Substitutions in an antibody Fv against a bacterial HNH protein

The target is a bacterial HNH domain-containing protein: MVDNLCPLCGRILGTVNIDRHHLIPKTFKGKEQFAIHKICHRKIHSALTERELLQSYHTWDALRGHEEIAAFIAWVAKKPPDFYTRTYTSNKKKSR

The starting Fv, numbered sequentially along each chain: VH: QVQLVQSGAEVKKPGSSVKVSCKASGYDFTDYGINWVRQAPGQGLEYLGIINPYLGITNYNEKFKGRVTITADKSTSTAYMELSSLRSEDTAVYYCARNELDDGLITIPMGVWGQGTMVTVSS VL: DVVMTQSPLSLPVTLGQPASISCRSSQSLLASGFPTKLYWFQQRPGQSPRRLIYQVSNRDSGVPDRFSGSGSGTDFTLKISRVEAEDVGVYYCMQSTHPPKTFGQGTKLEIK

Co-folded model of the target and the binder:
């Protein structure tokens, strides 16, 4: 029974903060969508361009093999299913 | 306190292999990736590859693919780098270096370094 | 591979004077979605490297504020506003935008 697992991180999909991801980007006519945690979806698009998704990272195994995505998966593994944060966008862009 | 402690110096003959260990302490070993970097005497730094101990996934510098193998043992919190078919130009100090995460979302590479392991390849 | 070119390779500086080290990448390090993945490391004589600056301009914890980083795209700079004796060593830039990670050749900072 795998009806509620995130295909990127393997955690159970919760009830909120869920997005949908196209393995082949919509820009390149990808039709199939997969339910995914919002934070996992944000990480994919922060690490890879749509061109890179099309050319090299259009499978879940390839995504999980990406160095930065793998590091994220290890980190998020300890978070509850509905976890989401935006803190890195505002605080990290400012020096001090 | 986070530490990476590496195995001792090695002297090897051309054509053989070397396996350097990197023992991590002071944190959960599976939380962060371990890079391997080398420095030939009097030279700069050269990246070899990384292991993600949580997933067991590696990424290698293609220059060394086929000769370098990076592994991790979760039970001992130890990463290993093995370099095969050694040549004299492989003489170098080999470092392990742990990544960090800023706010848990952004990888910041190579924040904690081991002390280095001198590998000398001579006939 | 992205080539990181540092200038100068040797930098003699008088104590208390500023120092500036240039790092230029063979490809743009601008990437969508995240800060530019350009880092600076210091290696004091006989020691392992130490990260000083992450993502172009952020100082690591414990790094004095006399160190600053700047730049964008292909051109990056590390500055030391007033060089101290403890700053002697080799400085490396590194990029991680385009695999594999690559370092510059190093800039040896010396006190004249």

All structures and binding outcomes here are computed predictions, not measurements.

1. Problem: Would changing heavy-chain Tyr54 to Ile and Leu55 to Asp make binding weaker or stronger than in the starting design? Solution: Far weaker, the prediction says, so the start remains the incumbent. Tyr54 rests against target Ala74 and Ala77, and Leu55 against target Ala70 and Ile73. The mutant cannot be placed reliably, but a charged Asp seems ill suited to this nonpolar helix face.

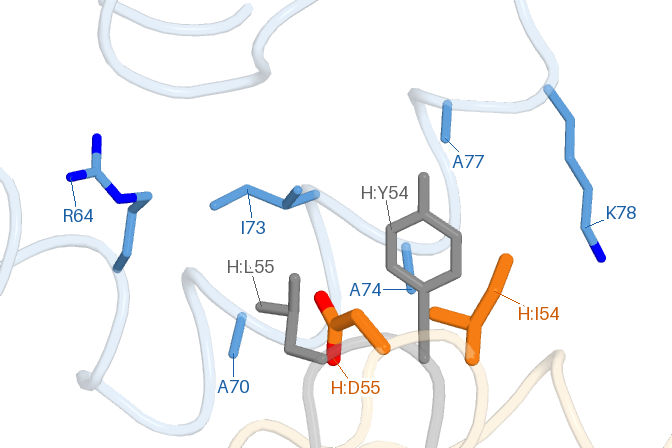
Heavy-chain Tyr54 to Ile and Leu55 to Asp, with old side chains gray, new ones orange, and target residues including Ala70, Ile73 and Ala74 blue. The close-ups each come from a single predicted structure, whose polar contacts are dashed; a bond that most other predictions lack is treated as absent in the text.

2. Problem: Would heavy-chain Tyr54 to Ile alone be a step backward? Solution: Yes, predicted binding worsens greatly, and the incumbent stays. Again no dependable pose emerges, even with Leu55 intact. Ile branches close to the backbone and may fit poorly where the ring covers target Ala74 and Ala77.

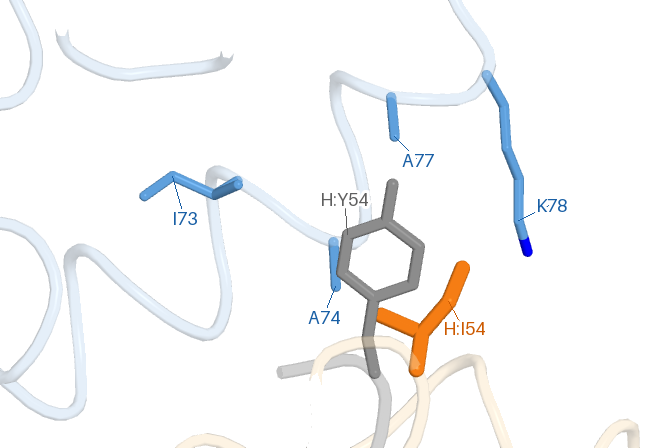
Heavy-chain Tyr54 to Ile beside target Ile73, Ala74 and Ala77.

3. Problem: Does binding rise after changing heavy-chain Asp31 to Leu and Tyr54 to Gly? Solution: No, it is predicted to fall steeply. The mutant's placement is uncertain, but Leu cannot keep Asp31's salt bridge to target Lys78, and Gly has no side chain to lay against the helix. Either loss could matter.

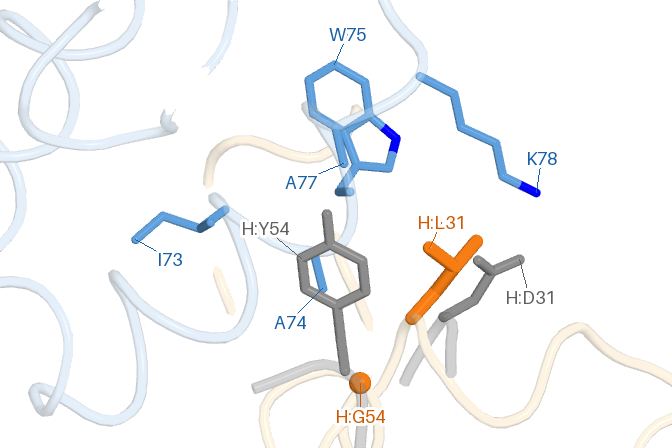
Heavy-chain Asp31 to Leu and Tyr54 to Gly near target Ala74, Ala77 and Lys78.

4. Problem: Should heavy-chain Gly104 to Asp be considered a downgrade? Solution: No, it is a predicted upgrade and becomes the incumbent. Gly104 grazes target Trp75, while Asp lightly brushes target Lys43 and Tyr88. The pose shifts: heavy-chain Asn99 gains a hydrogen bond to target Glu67, the heavy-chain Thr107 backbone gains one to target Glu68, and heavy-chain Tyr54 reaches target Ile73, although heavy-chain Ile106 leaves target Tyr88. The benefit may come from this reseating, since Asp restricts a loop more than Gly does.

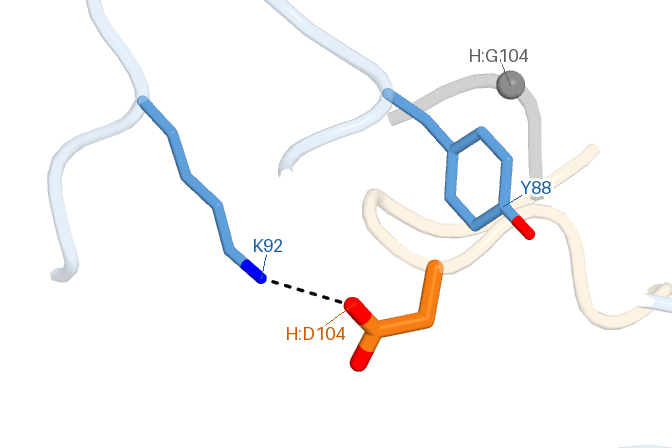
Heavy-chain Gly104 to Asp near target Tyr88 and Lys92, with the old binder laid onto the new pose.

5. Problem: Does changing heavy-chain Asn59 to Lys and Ile106 to Lys improve binding? Solution: No, the mutant is expected to bind far worse. Asn59 skims target Gly65 and Glu67, and Ile106 skims target Lys43 and Glu68. Nearby glutamates evidently do not guarantee a home for lysines, and without a trustworthy pose the cause remains unclear.

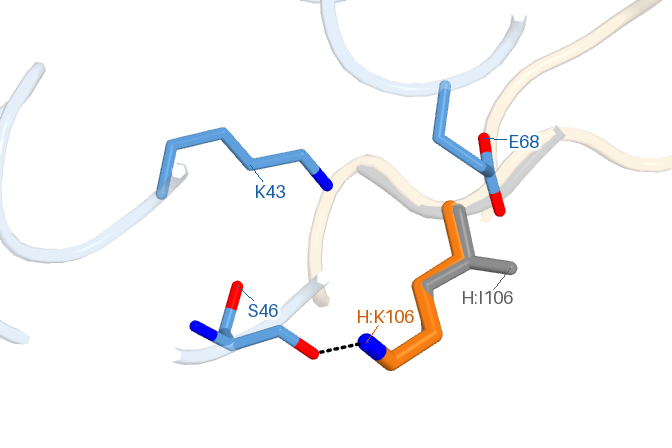
Heavy-chain Ile106 to Lys beside target Lys43, Ser46 and Glu68.

6. Problem: Would the mutant with light-chain Ala31 to Tyr and Phe34 to Arg bind more weakly or more strongly? Solution: More strongly, by prediction, and both substitutions carry forward. Ala31 has no lasting contact, whereas Tyr lies against target Thr49 and Glu52 and hydrogen-bonds to Glu52 and the Ala47 backbone. Phe34 leans on target Ser46 and Ala47; Arg keeps the Ser46 contact and hydrogen-bonds to the His45 and Ser46 backbone. Long hydrogen-bond donors appear to suit this helix end, though neither substitution is tested alone.

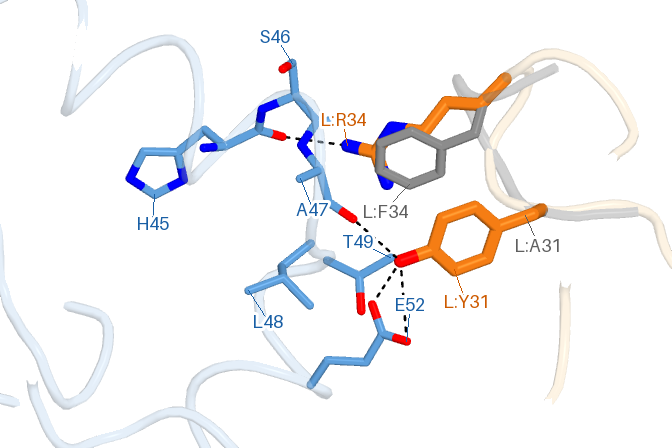
Light-chain Ala31 to Tyr and Phe34 to Arg near target His45, Ser46, Ala47, Thr49 and Glu52.

7. Problem: Would heavy-chain Leu101 to Tyr, with light-chain Arg34 to Ser and Lys101 to Arg, be a step backward? Solution: Yes, modelled binding worsens sharply. Heavy-chain Tyr101 sits more firmly on target Ala71 than Leu does, and light-chain Arg101 preserves the salt bridge to target Glu67. The short Ser34, however, loses the hold on target His45 and Ser46, a plausible but unisolated cause.

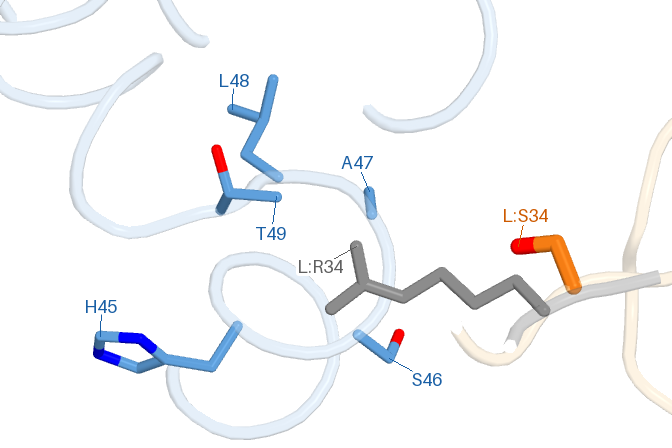
Light-chain Arg34 to Ser beside target His45, Ser46 and Ala47.

8. Problem: Does binding rise after heavy-chain Asp103 to Tyr? Solution: No, predicted binding stays flat, and Asp is retained. Asp103 hovers by target Tyr88 and Asn91 through Lys93. Tyr rests on target Lys92 and hydrogen-bonds through its own backbone to target Thr89, but these added loop contacts bring no evident benefit.

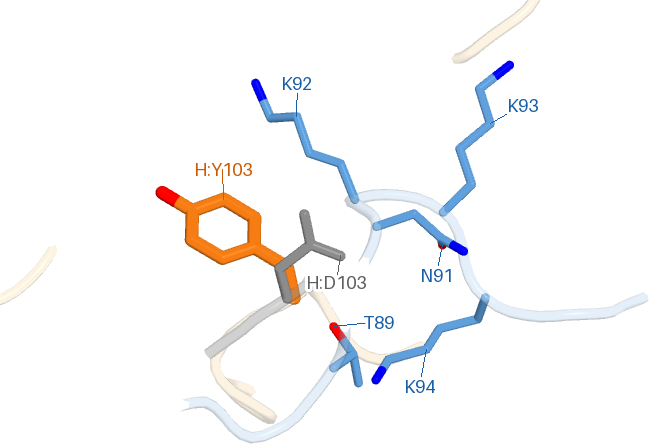
Heavy-chain Asp103 to Tyr near target Thr89, Asn91 and Lys92.

9. Problem: Should the mutant combining heavy-chain Asp28 to Arg and Asp31 to Ser with light-chain Lys101 to Ile count as a downgrade? Solution: Yes, a severe one in the prediction. Both aspartates form salt bridges with target Lys78, and Lys101 forms one with target Glu67. The mutant has no reliable pose, probably because it removes these pairings together and brings a positive charge toward Lys78.

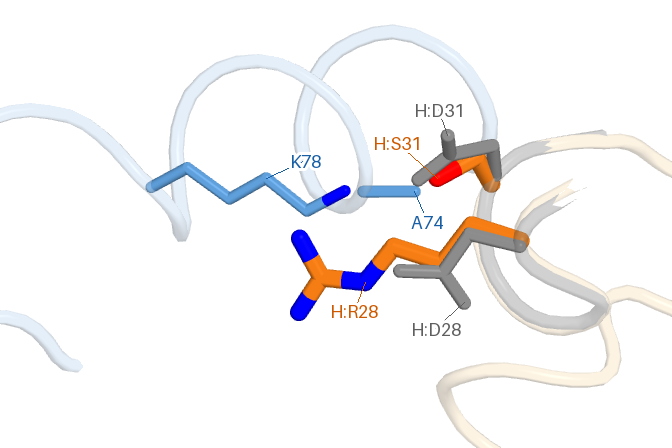
Heavy-chain Asp28 to Arg and Asp31 to Ser near target Ala74 and Lys78, with the mutant laid onto the earlier pose.

10. Problem: Does heavy-chain Asn99 to Asp make the antibody bind better? Solution: No, it is computed to bind worse. Neutral Asn99 sits just within reach of target Glu67. Asp has nearly the same shape but puts a negative charge beside that glutamate, so repulsion is the likely explanation.

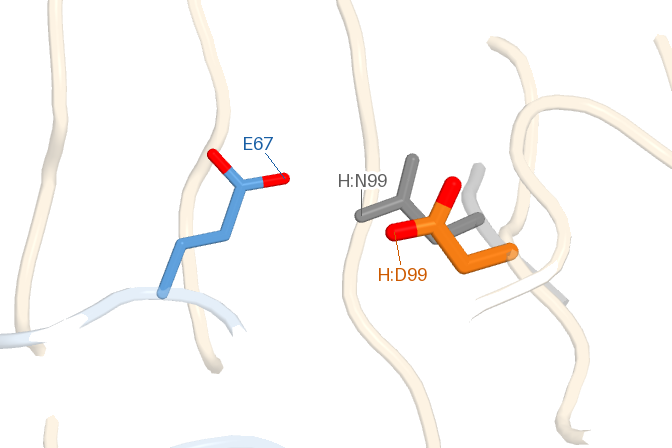
Heavy-chain Asn99 to Asp beside target Glu67.

11. Problem: Would heavy-chain Tyr54 to Thr and Asp103 to Tyr, with light-chain Arg34 to Lys, make binding weaker or stronger? Solution: Weaker, according to the prediction. Thr54 keeps target Ala74 but gives up Ile73 and Ala77. Tyr103 settles against target Thr89, Lys92 and Lys93, while Lys34 bonds to the target backbone at Ser46 and Ala47 instead of His45 and Ser46. Since Tyr103 alone changes little, suspicion falls on the other two.

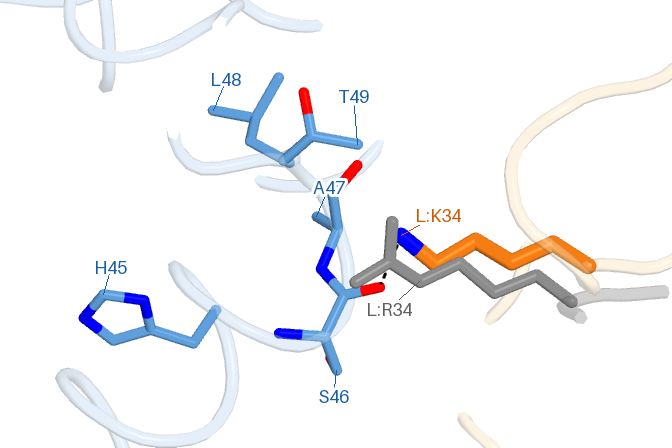
Light-chain Arg34 to Lys near target His45, Ser46 and Ala47.

12. Problem: Would heavy-chain Asp31 to Glu set this binder back? Solution: Yes, predicted binding worsens. Asp31's salt bridge to target Lys78 disappears, and Glu merely grazes target Ala74. The charge is unchanged, so the extra methylene probably carries the carboxylate out of position.

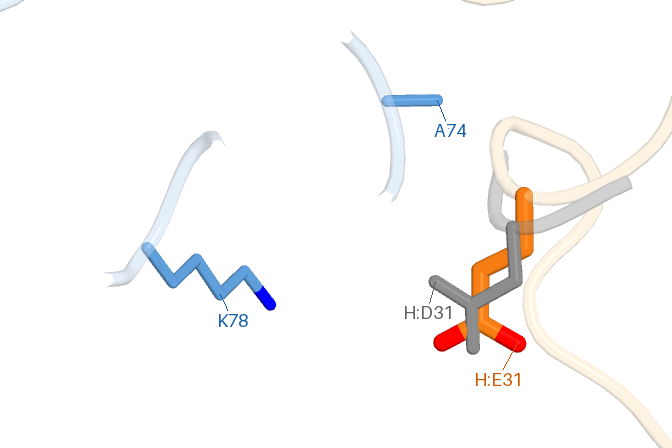
Heavy-chain Asp31 to Glu beside target Ala74 and Lys78.

13. Problem: Does binding rise after changing heavy-chain Tyr54 to Leu, Leu55 to Phe and Leu105 to Val? Solution: Yes, modelled binding rises, and this mutant becomes the incumbent. Leu54 keeps only target Ala74 of Tyr's partners, and Phe55 takes over Leu's contact with target Ile73. Val105, like Leu, nestles against target Phe72, Trp75 and Tyr88, its backbone bonded to target Lys43. Heavy-chain Thr107 gains packing against target Glu68. The fit may be snugger, but such similar contacts do not reveal which substitution helps.

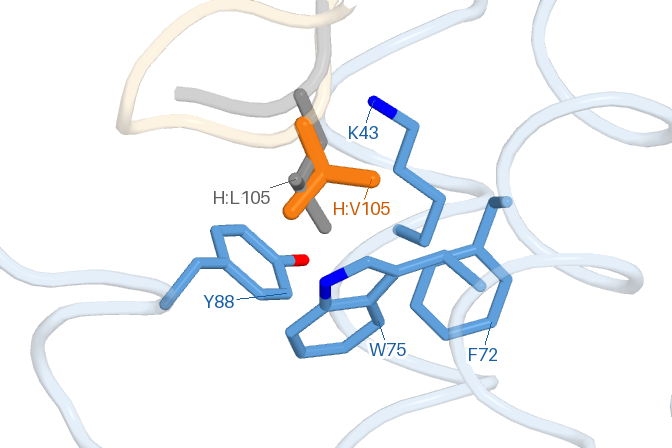
Heavy-chain Leu105 to Val among target Lys43, Phe72, Trp75 and Tyr88.

14. Problem: Is the mutant with heavy-chain Glu100 to Asp, Val105 to Leu and Ile106 to Pro a downgrade? Solution: Yes, a large predicted downgrade. Residue 105 leaves the target's aromatic cluster and Lys43 for Thr89. Pro106 still brushes target Glu68 but no longer Lys43, and residue 100 has no stable contact either way. Leu105 fits the cluster in earlier designs, so Pro may be distorting the loop, though Asp100 could contribute.

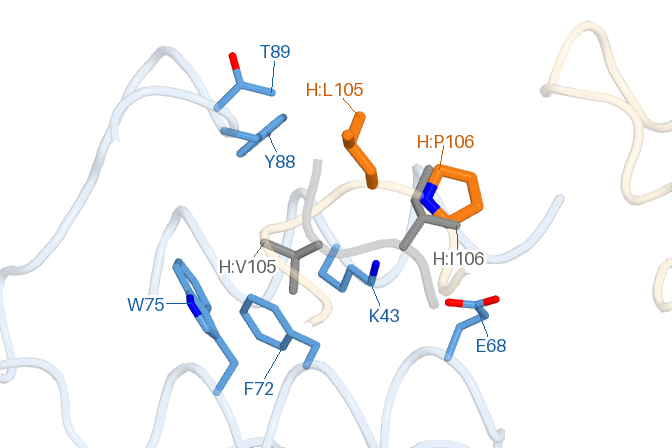
Heavy-chain Val105 to Leu and Ile106 to Pro near target Lys43, Phe72, Trp75, Tyr88 and Thr89.

15. Problem: Do heavy-chain Asn52 to Phe, Ile57 to Asn and Asp104 to Glu improve binding? Solution: No, expected binding stays about the same, and the incumbent stands. Phe52 extends Asn's contact with target Ala70 to Glu67 and Ala71, while Asn57 loosens Ile's packing on target Gly65 and Ala70. Glu104, like Asp, touches the target only lightly. The gain and loss may cancel.

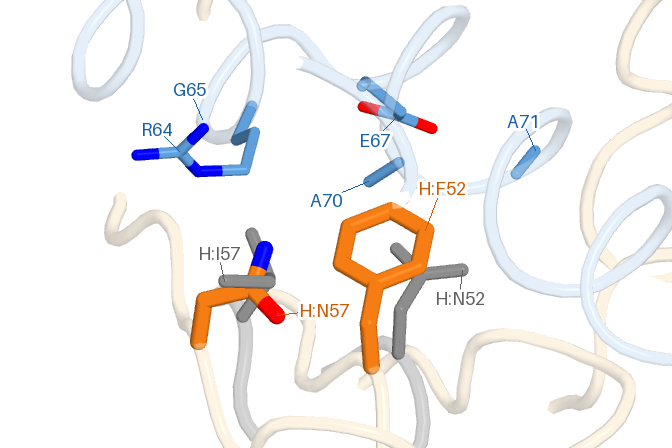
Heavy-chain Asn52 to Phe and Ile57 to Asn near target Gly65, Glu67, Ala70 and Ala71.

16. Problem: Would light-chain Tyr31 to Lys weaken binding or strengthen it? Solution: Probably neither; the predictions are roughly equal, so Tyr stays. Lys retains the hydrogen bond to the target Ala47 backbone and the contact with Thr49. Its salt bridge to target Glu52 apparently makes up for Tyr's hydrogen bond and packing there.

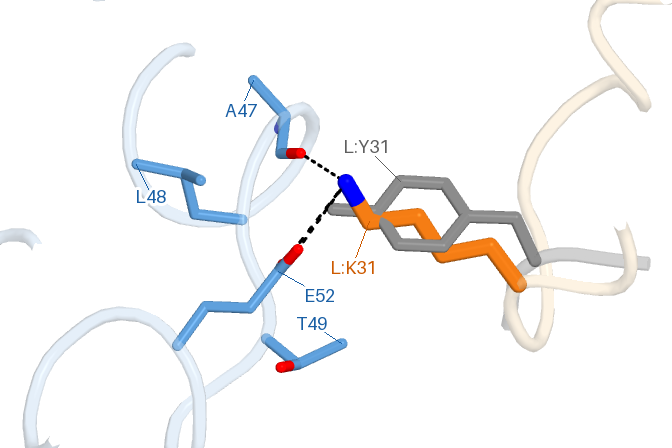
Light-chain Tyr31 to Lys beside target Ala47, Thr49 and Glu52.

17. Problem: Would heavy-chain Ile50 to Leu with light-chain Tyr31 to Trp be a step backward? Solution: No, predicted binding stands about still, and neither is adopted. Leu50 rests on target Glu67 as Ile does. Trp31 loses Tyr's hydrogen bonds and only skims target Ala47, while light-chain Arg34 gains packing on that alanine. The contacts do not fully explain why the loss costs so little.

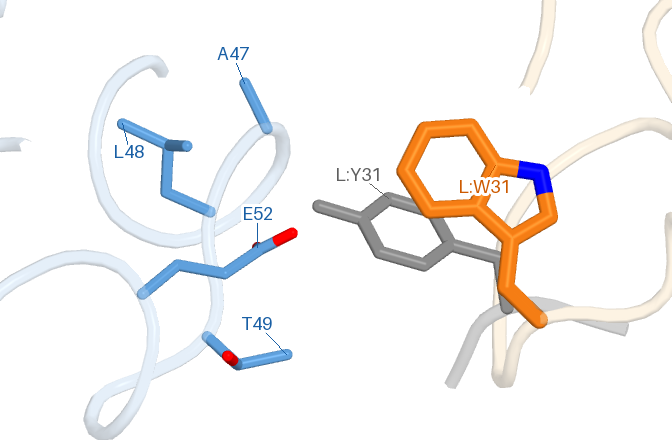
Light-chain Tyr31 to Trp beside target Ala47, Thr49 and Glu52.

The best design overall is mutant 13, predicted to bind far better than the start, with moderate confidence in its modelled interface. It carries heavy-chain Tyr54 to Leu, Leu55 to Phe, Gly104 to Asp and Leu105 to Val, plus light-chain Ala31 to Tyr and Phe34 to Arg.

Its sequence: VH: QVQLVQSGAEVKKPGSSVKVSCKASGYDFTDYGINWVRQAPGQGLEYLGIINPLFGITNYNEKFKGRVTITADKSTSTAYMELSSLRSEDTAVYYCARNELDDDVITIPMGVWGQGTMVTVSS VL: DVVMTQSPLSLPVTLGQPASISCRSSQSLLYSGRPTKLYWFQQRPGQSPRRLIYQVSNRDSGVPDRFSGSGSGTDFTLKISRVEAEDVGVYYCMQSTHPPKTFGQGTKLEIK

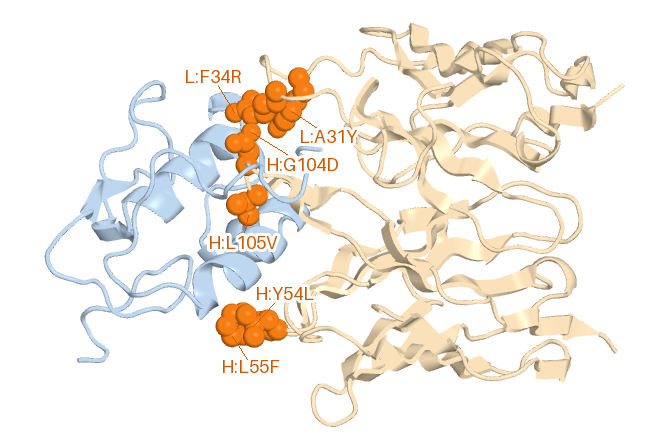
The final complex, with the target pale blue, the binder pale orange and side chains that differ from the start as orange spheres.

Against this target, the predictions favor nonpolar packing flanked by matched charges. Heavy-chain Leu54 and Phe55 cover the target helix at Ala74 and Ile73, and Val or Leu at heavy-chain 105 meets target Phe72, Trp75 and Tyr88, with Asp preferred to Gly at neighbouring 104. Heavy-chain Asp28 and Asp31 pair with target Lys78, while light-chain Lys37 and Lys101 pair with target Glu68 and Glu67, respectively. Near target Ser46, the predictions favor a long hydrogen-bond donor such as Arg at light-chain 34, while light-chain 31 accepts Tyr, Lys and apparently Trp.

In the heavy chain, they disfavor lengthening Asp31 to Glu, an acid at 99, and Ile at 54, with Thr and Gly there also suspect. On the less direct evidence of combined substitutions, they also discourage stripping the salt bridges, lysines at heavy-chain 59 and 106, Pro at heavy-chain 106, and Ser at light-chain 34.